Trial notes on a nanobody against a bacterial carrier domain

The target is a carrier domain-containing protein from Pseudonocardiaceae, and the sequence shown may be only one domain of it. The binder is a nanobody of 117 residues, numbered here sequentially along its chain.

Target sequence: MTETGTNSGADVGETVTLIWREVLAVPVDENSDFFESGGHSVAVLQIINRIQECYGTELSVRDVFENSVLGDFIGVVRTRVNG
Starting nanobody: QVQLQESGGGLVQPGGSLRLSCAASGSTFSILVTGWYRQAPGKQRELVAAIEIGGITFYADSVKGRFTISRDNAKNTVYLQMNSLKPEDTAVYYCTALDGSTLQLYWGQGTQVTVSS

Co-folded model of the target and the binder:
Amino acid sequence: MTETGTNSGADVGETVTLIWREVLAVPVDENSDFFESGGHSVAVLQIINRIQECYGTELSVRDVFENSVLGDFIGVVRTRVNG
Amino acid sequence: QVQLQESGGGLVQPGGSLRLSCAASGSTFSILVTGWYRQAPGKQRELVAAIEIGGITFYADSVKGRFTISRDNAKNTVYLQMNSLKPEDTAVYYCTALDGSTLQLYWGQGTQVTVSS
């Protein structure tokens, strides 16, 4: 993703979805559950690391476990980025 | 509640090898995954490798084929064997462990790896 041009930030939902697709190596959408999509504790570490890289936002492991549906997880990330 | 002790860092020439160790003590029965991060000066930290209790492993693309993570359950110790080391591997390496009962990520103090001629 290039951040040149007019993007004032790629949509958090799009970025987080891409992260899940790359980490889990399967198709996902907003209704996908992290664990049903093959998520495991290694994937949790990868996701937290990628979110930190993108936004500087420190997520906890609990954030992932308690918001395991992608749409819900995106909401958590949006809140942390805007806060 | 979990303490992590790294060892094995040092100065090595390019192409050389080092083996890092991460010994866990305390309430270790709930640890789900142990991982290695590294951070070079002026760079973001990077997840390098991880191994979960079920045996699943992860390696960053930059280290695949050169680094191997393994676990000795009898010693509660995770190892990172680093072969074919390059100057870009120079960093402080941190061991981390995820405790499944508390969902906390514990960190060691770090060990310096320097790859230089």

The site centers on target Ser41, in the conserved motif where carrier domains typically receive their phosphopantetheine arm. Around it lie target His40, Val42, Leu45 and Gln46, with Val61, Arg62 and Phe65 further along. In the starting design, CDR1 residue Val33 meets target Ser41, Val42 and Leu45. In CDR2, Glu52 hydrogen-bonds to target Ser41, while Ala50, Ile56 and Phe58 cover target His40, Val42 and Gln46. In CDR3, Leu98 and Leu103 reach target Val61, and Leu105 meets target Leu45. Framework residue Arg45 forms a salt bridge with target Glu58. Both the structures and the shifts in binding described here are a model's predictions; nobody has observed them in an experiment.

Trial 1 makes two substitutions, Val33Ile in CDR1 and Leu103Val in CDR3. The pair ranks far lower than the starting design, which remains the working design. Val33 touches target Ser41, Val42 and Leu45, and Leu103 touches target Val61, Arg62 and Phe65; the model settles on no reliable placement for either replacement. Both changes keep the oily character and alter only size, so fit is the likelier issue, though the pair cannot be separated.

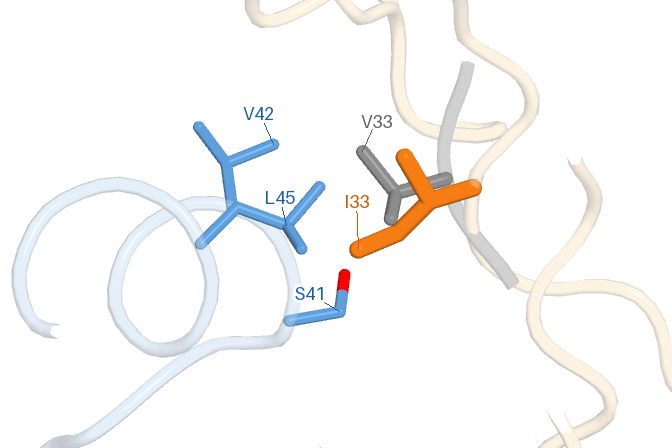
Val33Ile in close-up, with the old side chain gray, the new one orange, and target Ser41, Val42 and Leu45 blue. Throughout, dashed lines are the polar contacts of just the one model drawn; the text follows the consensus of the predictions, so the two can differ.

Trial 2 combines Leu32Gly in CDR1, Glu52Leu in CDR2 and Thr102Ser in CDR3. Together they are predicted to diminish binding severely, and the working design is unchanged. Before the change, Glu52 hydrogen-bonds to target Ser41, both to its backbone and to the residue's side, while Leu32 and Thr102 make only marginal contact with target Ser41 and Arg62. The variant's own contacts cannot be read with confidence. Leucine cannot form side-chain hydrogen bonds, which may matter, but three substitutions share this result.

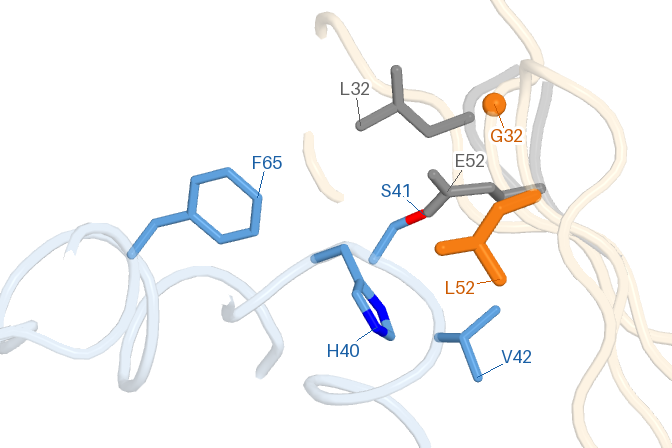
Glu52Leu and Leu32Gly laid onto the earlier design's pose, near target His40, Ser41, Val42 and Phe65.

Trial 3 tests Glu52Leu alone. Computed binding again goes down by a large margin, so the working design keeps Glu52. This isolates the position: the single substitution is enough for a large predicted loss. Glu52 bonds to target Ser41, and an oily leucine has no polar group to take over that role, a plausible reason for the drop even though the model offers no trustworthy pose for it.

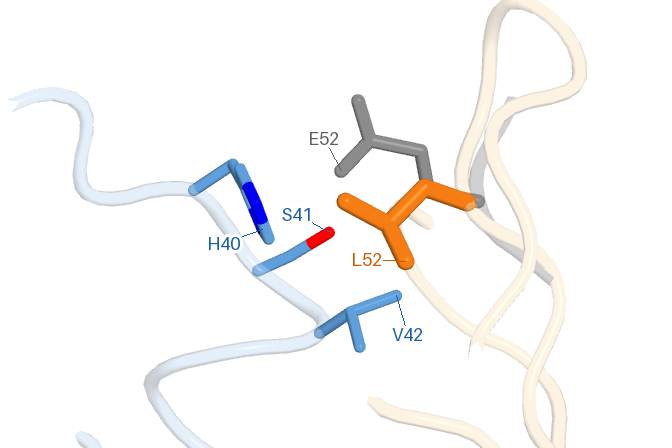
Glu52Leu laid onto the earlier design's pose, with target His40, Ser41 and Val42.

Trial 4 places an aromatic ring in CDR3 with Leu98Phe. The variant ranks lower, a plain loss rather than a drastic one, and is not carried forward. Leu98 rests against target Val61; where Phe98 would sit is uncertain. Phenylalanine is as oily as leucine but bulkier and more rigid, so a poorer fit is a reasonable inference.

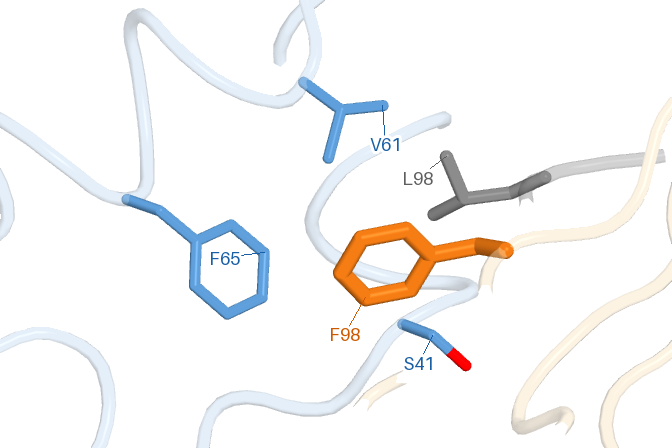
Leu98Phe in close-up, with target Ser41, Val61 and Phe65.

Trial 5 makes three substitutions: Glu52Arg in CDR2, with Leu98Trp and Leu103Tyr in CDR3. Computed binding falls steeply, and the working design stands. The original residues bond to target Ser41 (Glu52), touch target Val61 (Leu98), and cover target Val61, Arg62 and Phe65 (Leu103). All three replacements are larger, so crowding is a possible cause, but the blame cannot be divided and no dependable pose shows the new contacts.

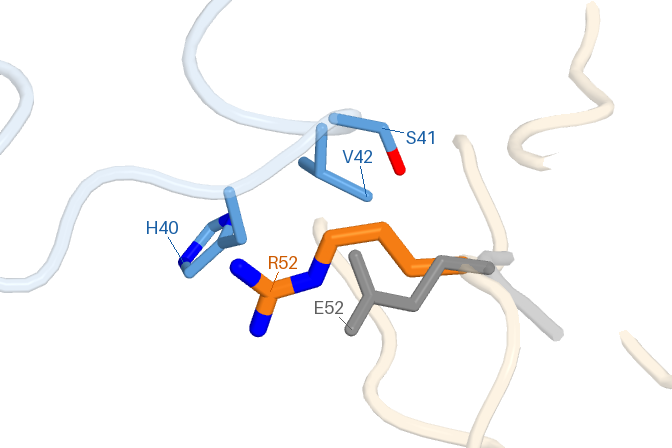
Glu52Arg laid onto the earlier design's pose, with target His40, Ser41 and Val42.

Trial 6 stays within CDR2, pairing Ile56Glu with Phe58Ile. The double variant is predicted to bind far more weakly, and it is set aside. Ile56 lies against target His40, and Phe58 against target Val42 and Gln46. One substitution puts a charge where an oily side chain was, and the other removes an aromatic ring; either could hurt, and this trial cannot say which does.

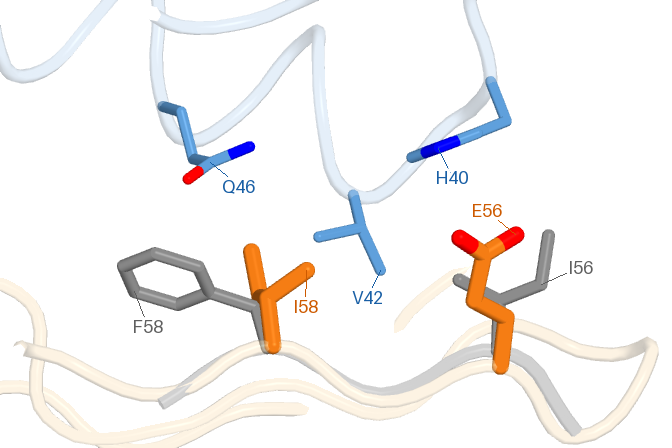
Phe58Ile and Ile56Glu laid onto the earlier design's pose, with target His40, Val42 and Gln46.

Trial 7 brings together Phe58Leu in CDR2 and Leu103Thr and Leu105Tyr in CDR3. It ranks far below the working design, which goes forward unaltered. Phe58 covers target Val42 and Gln46, Leu103 covers target Val61, Arg62 and Phe65, and Leu105 meets target Leu45. Threonine is smaller and more polar than leucine, a poor match for the oily part of that surface, but the result belongs to all three substitutions jointly.

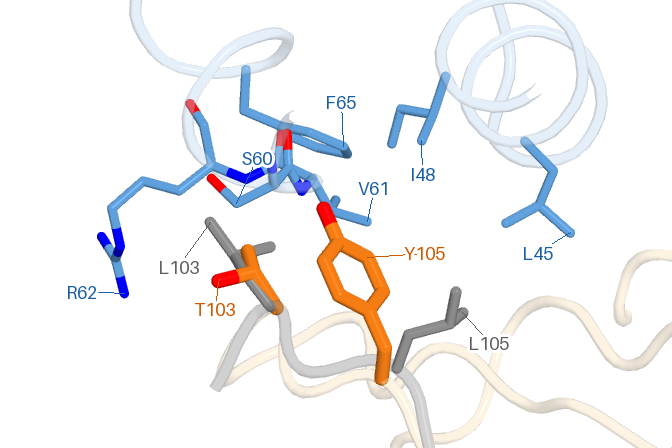
Leu103Thr and Leu105Tyr laid onto the earlier design's pose, with target Leu45, Ile48, Ser60, Val61, Arg62 and Phe65.

Trial 8 introduces two charges, Leu32Asp in CDR1 and Leu98Arg in CDR3. Predicted binding suffers a large loss, and neither substitution is kept. Leu32 only grazes target Ser41, whereas Leu98 sits on target Val61. A charged arginine suits an oily valine badly, which may account for part of the drop; the share due to Asp32 remains unknown.

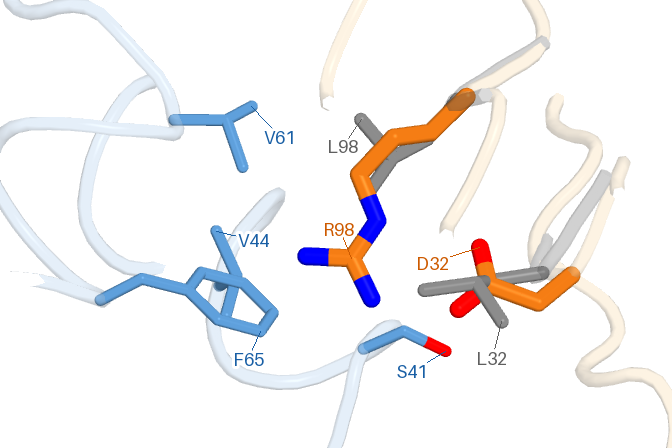
Leu98Arg and Leu32Asp laid onto the earlier design's pose, with target Ser41, Val44, Val61 and Phe65.

Trial 9 returns to CDR2 with the single substitution Glu52Asn. It is predicted to boost binding greatly, and it becomes part of the working design. Asn52 keeps a hydrogen bond to target Ser41 and now also touches target Val42, as does its neighbor Ile56. Two framework contacts disappear, Tyr37 with target Asn49 and Gln44 with target Glu53, so the interface does not simply grow. Asparagine is shorter than glutamate yet still polar, and that combination may suit this spot.

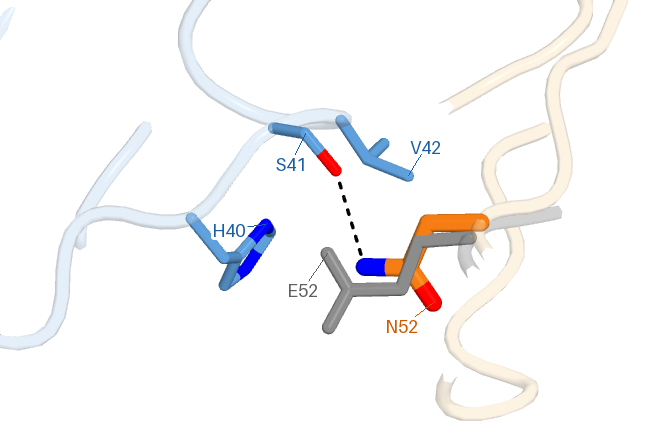
Glu52Asn in close-up, with target His40, Ser41 and Val42.

Trial 10 tries Asn52Asp together with Thr57Ile, both in CDR2. Computed binding is essentially level with the working design, which keeps Asn52 and Thr57. Asp52 still touches target Val42 but no longer shows the hydrogen bond to target Ser41. Thr57 has only a marginal contact with target Val42, and Ile57 has no steady one. Aspartate is also short and polar, so size and polarity may count for more here than that one bond, unless Ile57 masks a cost.

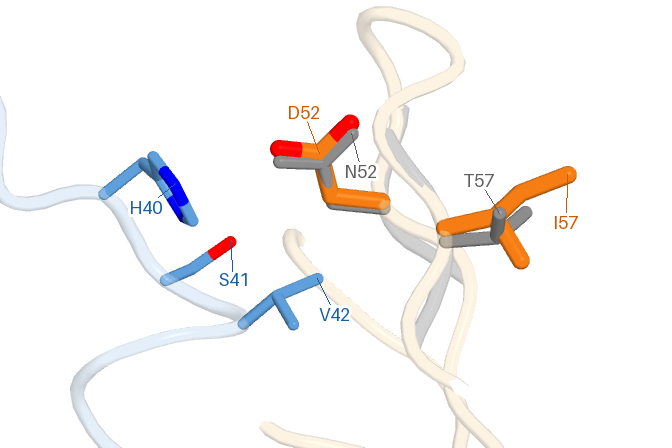
Asn52Asp and Thr57Ile in close-up, with target His40, Ser41 and Val42.

Trial 11 substitutes Ile56Tyr in CDR2. The variant ranks lower by a plain margin, and Ile56 stays. Tyr56 touches the same two target residues as Ile56, His40 and Val42, but the hydrogen bond from Asn52 to target Ser41 is gone. The larger side chain may disturb its surroundings. Loss of that bond is not a full explanation, since trial 10 lacks it too and holds level.

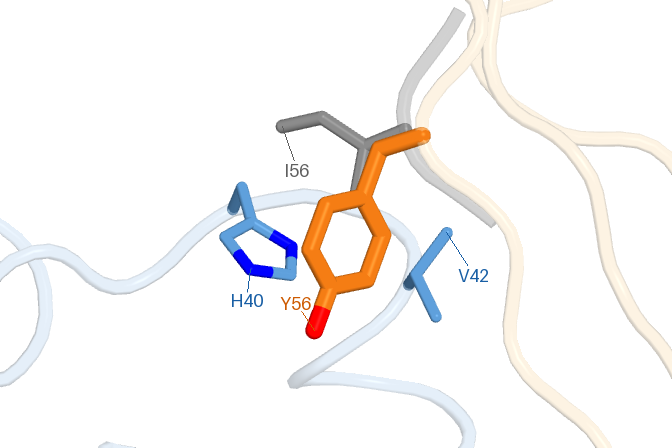
Ile56Tyr in close-up, with target His40 and Val42.

Trial 12 pairs Val33Tyr in CDR1 with Asn52Arg in CDR2. Computed binding goes down sharply, leaving the working design in place. Val33 touches target Ser41, Val42 and Leu45, and Asn52 touches target Ser41 and Val42, so two much larger side chains are being asked to fit the same small area. Crowding is the natural inference, although the predicted pose is too uncertain to show it.

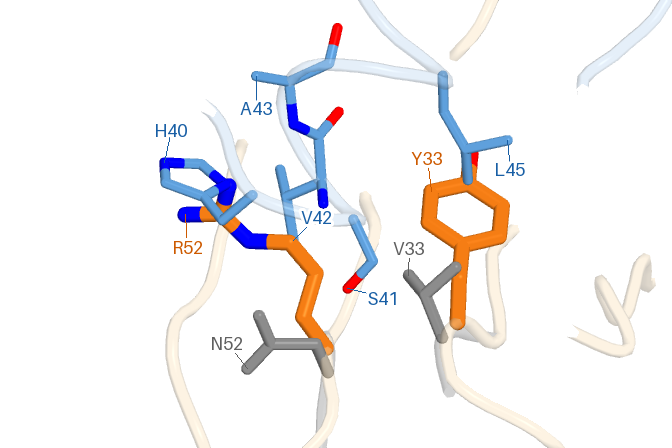
Val33Tyr and Asn52Arg laid onto the earlier design's pose, with target His40, Ser41, Val42, Ala43 and Leu45.

Trial 13 makes one CDR2 substitution, Phe58Thr. It is predicted to diminish binding heavily, and Phe58 is retained. Phe58 covers target Val42 and Gln46. Threonine is small and has no ring, so it probably cannot cover the same surface; with a single substitution, the predicted loss can be assigned to this position.

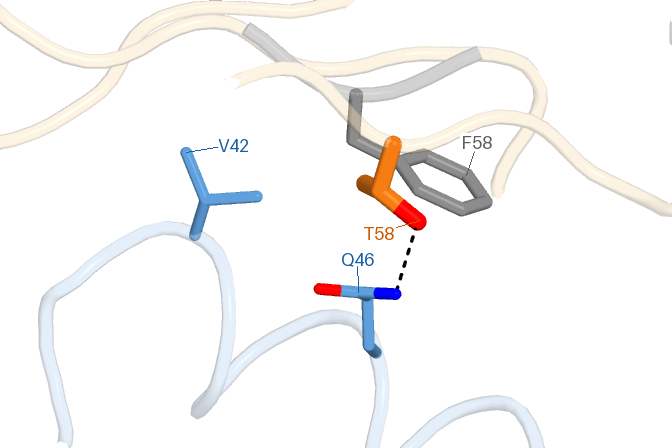
Phe58Thr in close-up, with target Val42 and Gln46.

Trial 14 joins Thr34Val in CDR1 with Phe58Tyr in CDR2. The pair ranks higher, a plain gain, and both substitutions enter the working design. Residue 34 has no steady contact with the target before or after. Tyr58 keeps the contact with target Gln46 but gives up the one with target Val42. The contacts therefore do not explain the gain. Tyrosine does preserve the aromatic ring and adds a polar group, but the credit cannot be split.

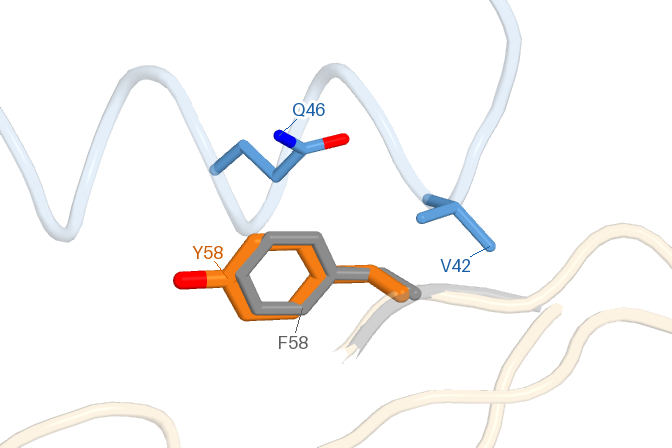
Phe58Tyr in close-up, with target Val42 and Gln46.

Trial 15 combines Val33Ala in CDR1 with Leu98Met and Gln104Glu in CDR3. Computed binding goes up plainly, and all three substitutions are carried forward. Ala33 keeps only target Ser41, giving up Val42 and Leu45. Met98 holds target Val61 and adds Ser41, Val44 and Leu45. Glu104 merely grazes target Val61, while Leu103 gains a backbone-to-backbone hydrogen bond with target Arg62. Perhaps the smaller alanine leaves room for the flexible methionine, but the three effects are not isolated.

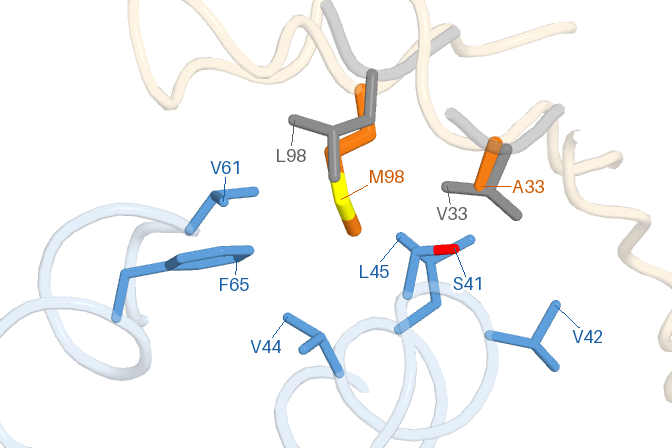
Leu98Met and Val33Ala in close-up, with target Ser41, Val42, Val44, Leu45, Val61 and Phe65.

Trial 16 substitutes Thr102Asp in CDR3. Predicted binding barely moves, and the working design keeps Thr102. The backbone of residue 102 hydrogen-bonds to target Arg62 in both versions, which may be why the side chain matters little. The backbone bond between Leu103 and target Arg62 is lost, with no clear effect on the ranking.

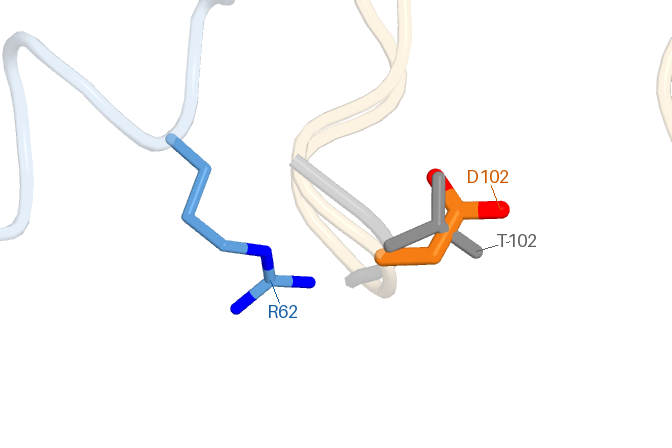
Thr102Asp in close-up, with target Arg62.

The best design overall is the one from trial 15. It carries Val33Ala, Thr34Val, Glu52Asn, Phe58Tyr, Leu98Met and Gln104Glu, and is predicted to bind far better than the starting nanobody.

Best design: QVQLQESGGGLVQPGGSLRLSCAASGSTFSILAVGWYRQAPGKQRELVAAINIGGITYYADSVKGRFTISRDNAKNTVYLQMNSLKPEDTAVYYCTAMDGSTLELYWGQGTQVTVSS

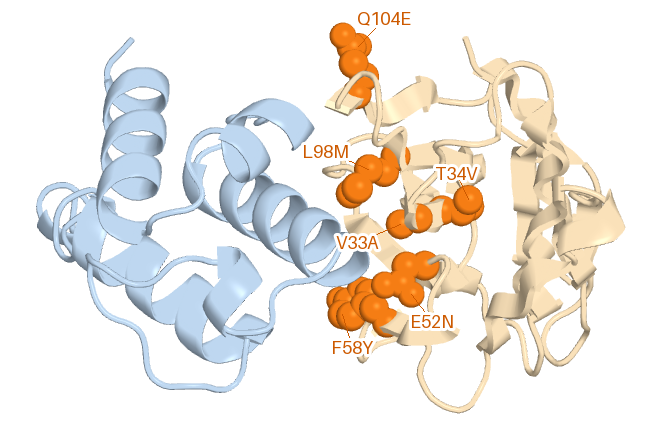
The whole complex, target pale blue and binder pale orange, with the side chains that differ from the start shown as orange spheres.

What this target wants, as far as the predictions go, is a close fit around target Ser41 and Val42, flanked by oily contacts. Binder position 52 favors a short polar side chain: asparagine does best, aspartate looks similar, and leucine alone costs a great deal. Arginine there appears only in losing combinations. Position 58 favors an aromatic ring, since threonine alone fails badly and tyrosine is part of a gain. Position 56 favors isoleucine over tyrosine.

Position 98 favors a flexible oily side chain. Methionine belongs to a winning combination, phenylalanine alone ranks lower, and tryptophan and arginine occur only in losing sets. Position 33 seems to prefer something small, though every substitution there was made in company. Leu103 is best left alone for the same tentative reason: valine, threonine and tyrosine each appear only in losing groups. Position 102 tolerates aspartate, in keeping with a contact made by its backbone.

Arg45, facing target Glu58, along with Leu47 and Ala50, supports the interface throughout but was never varied, so its importance is untested. The predictions advise against bulk or positive charge near target Ser41, and against losing the ring over target Gln46.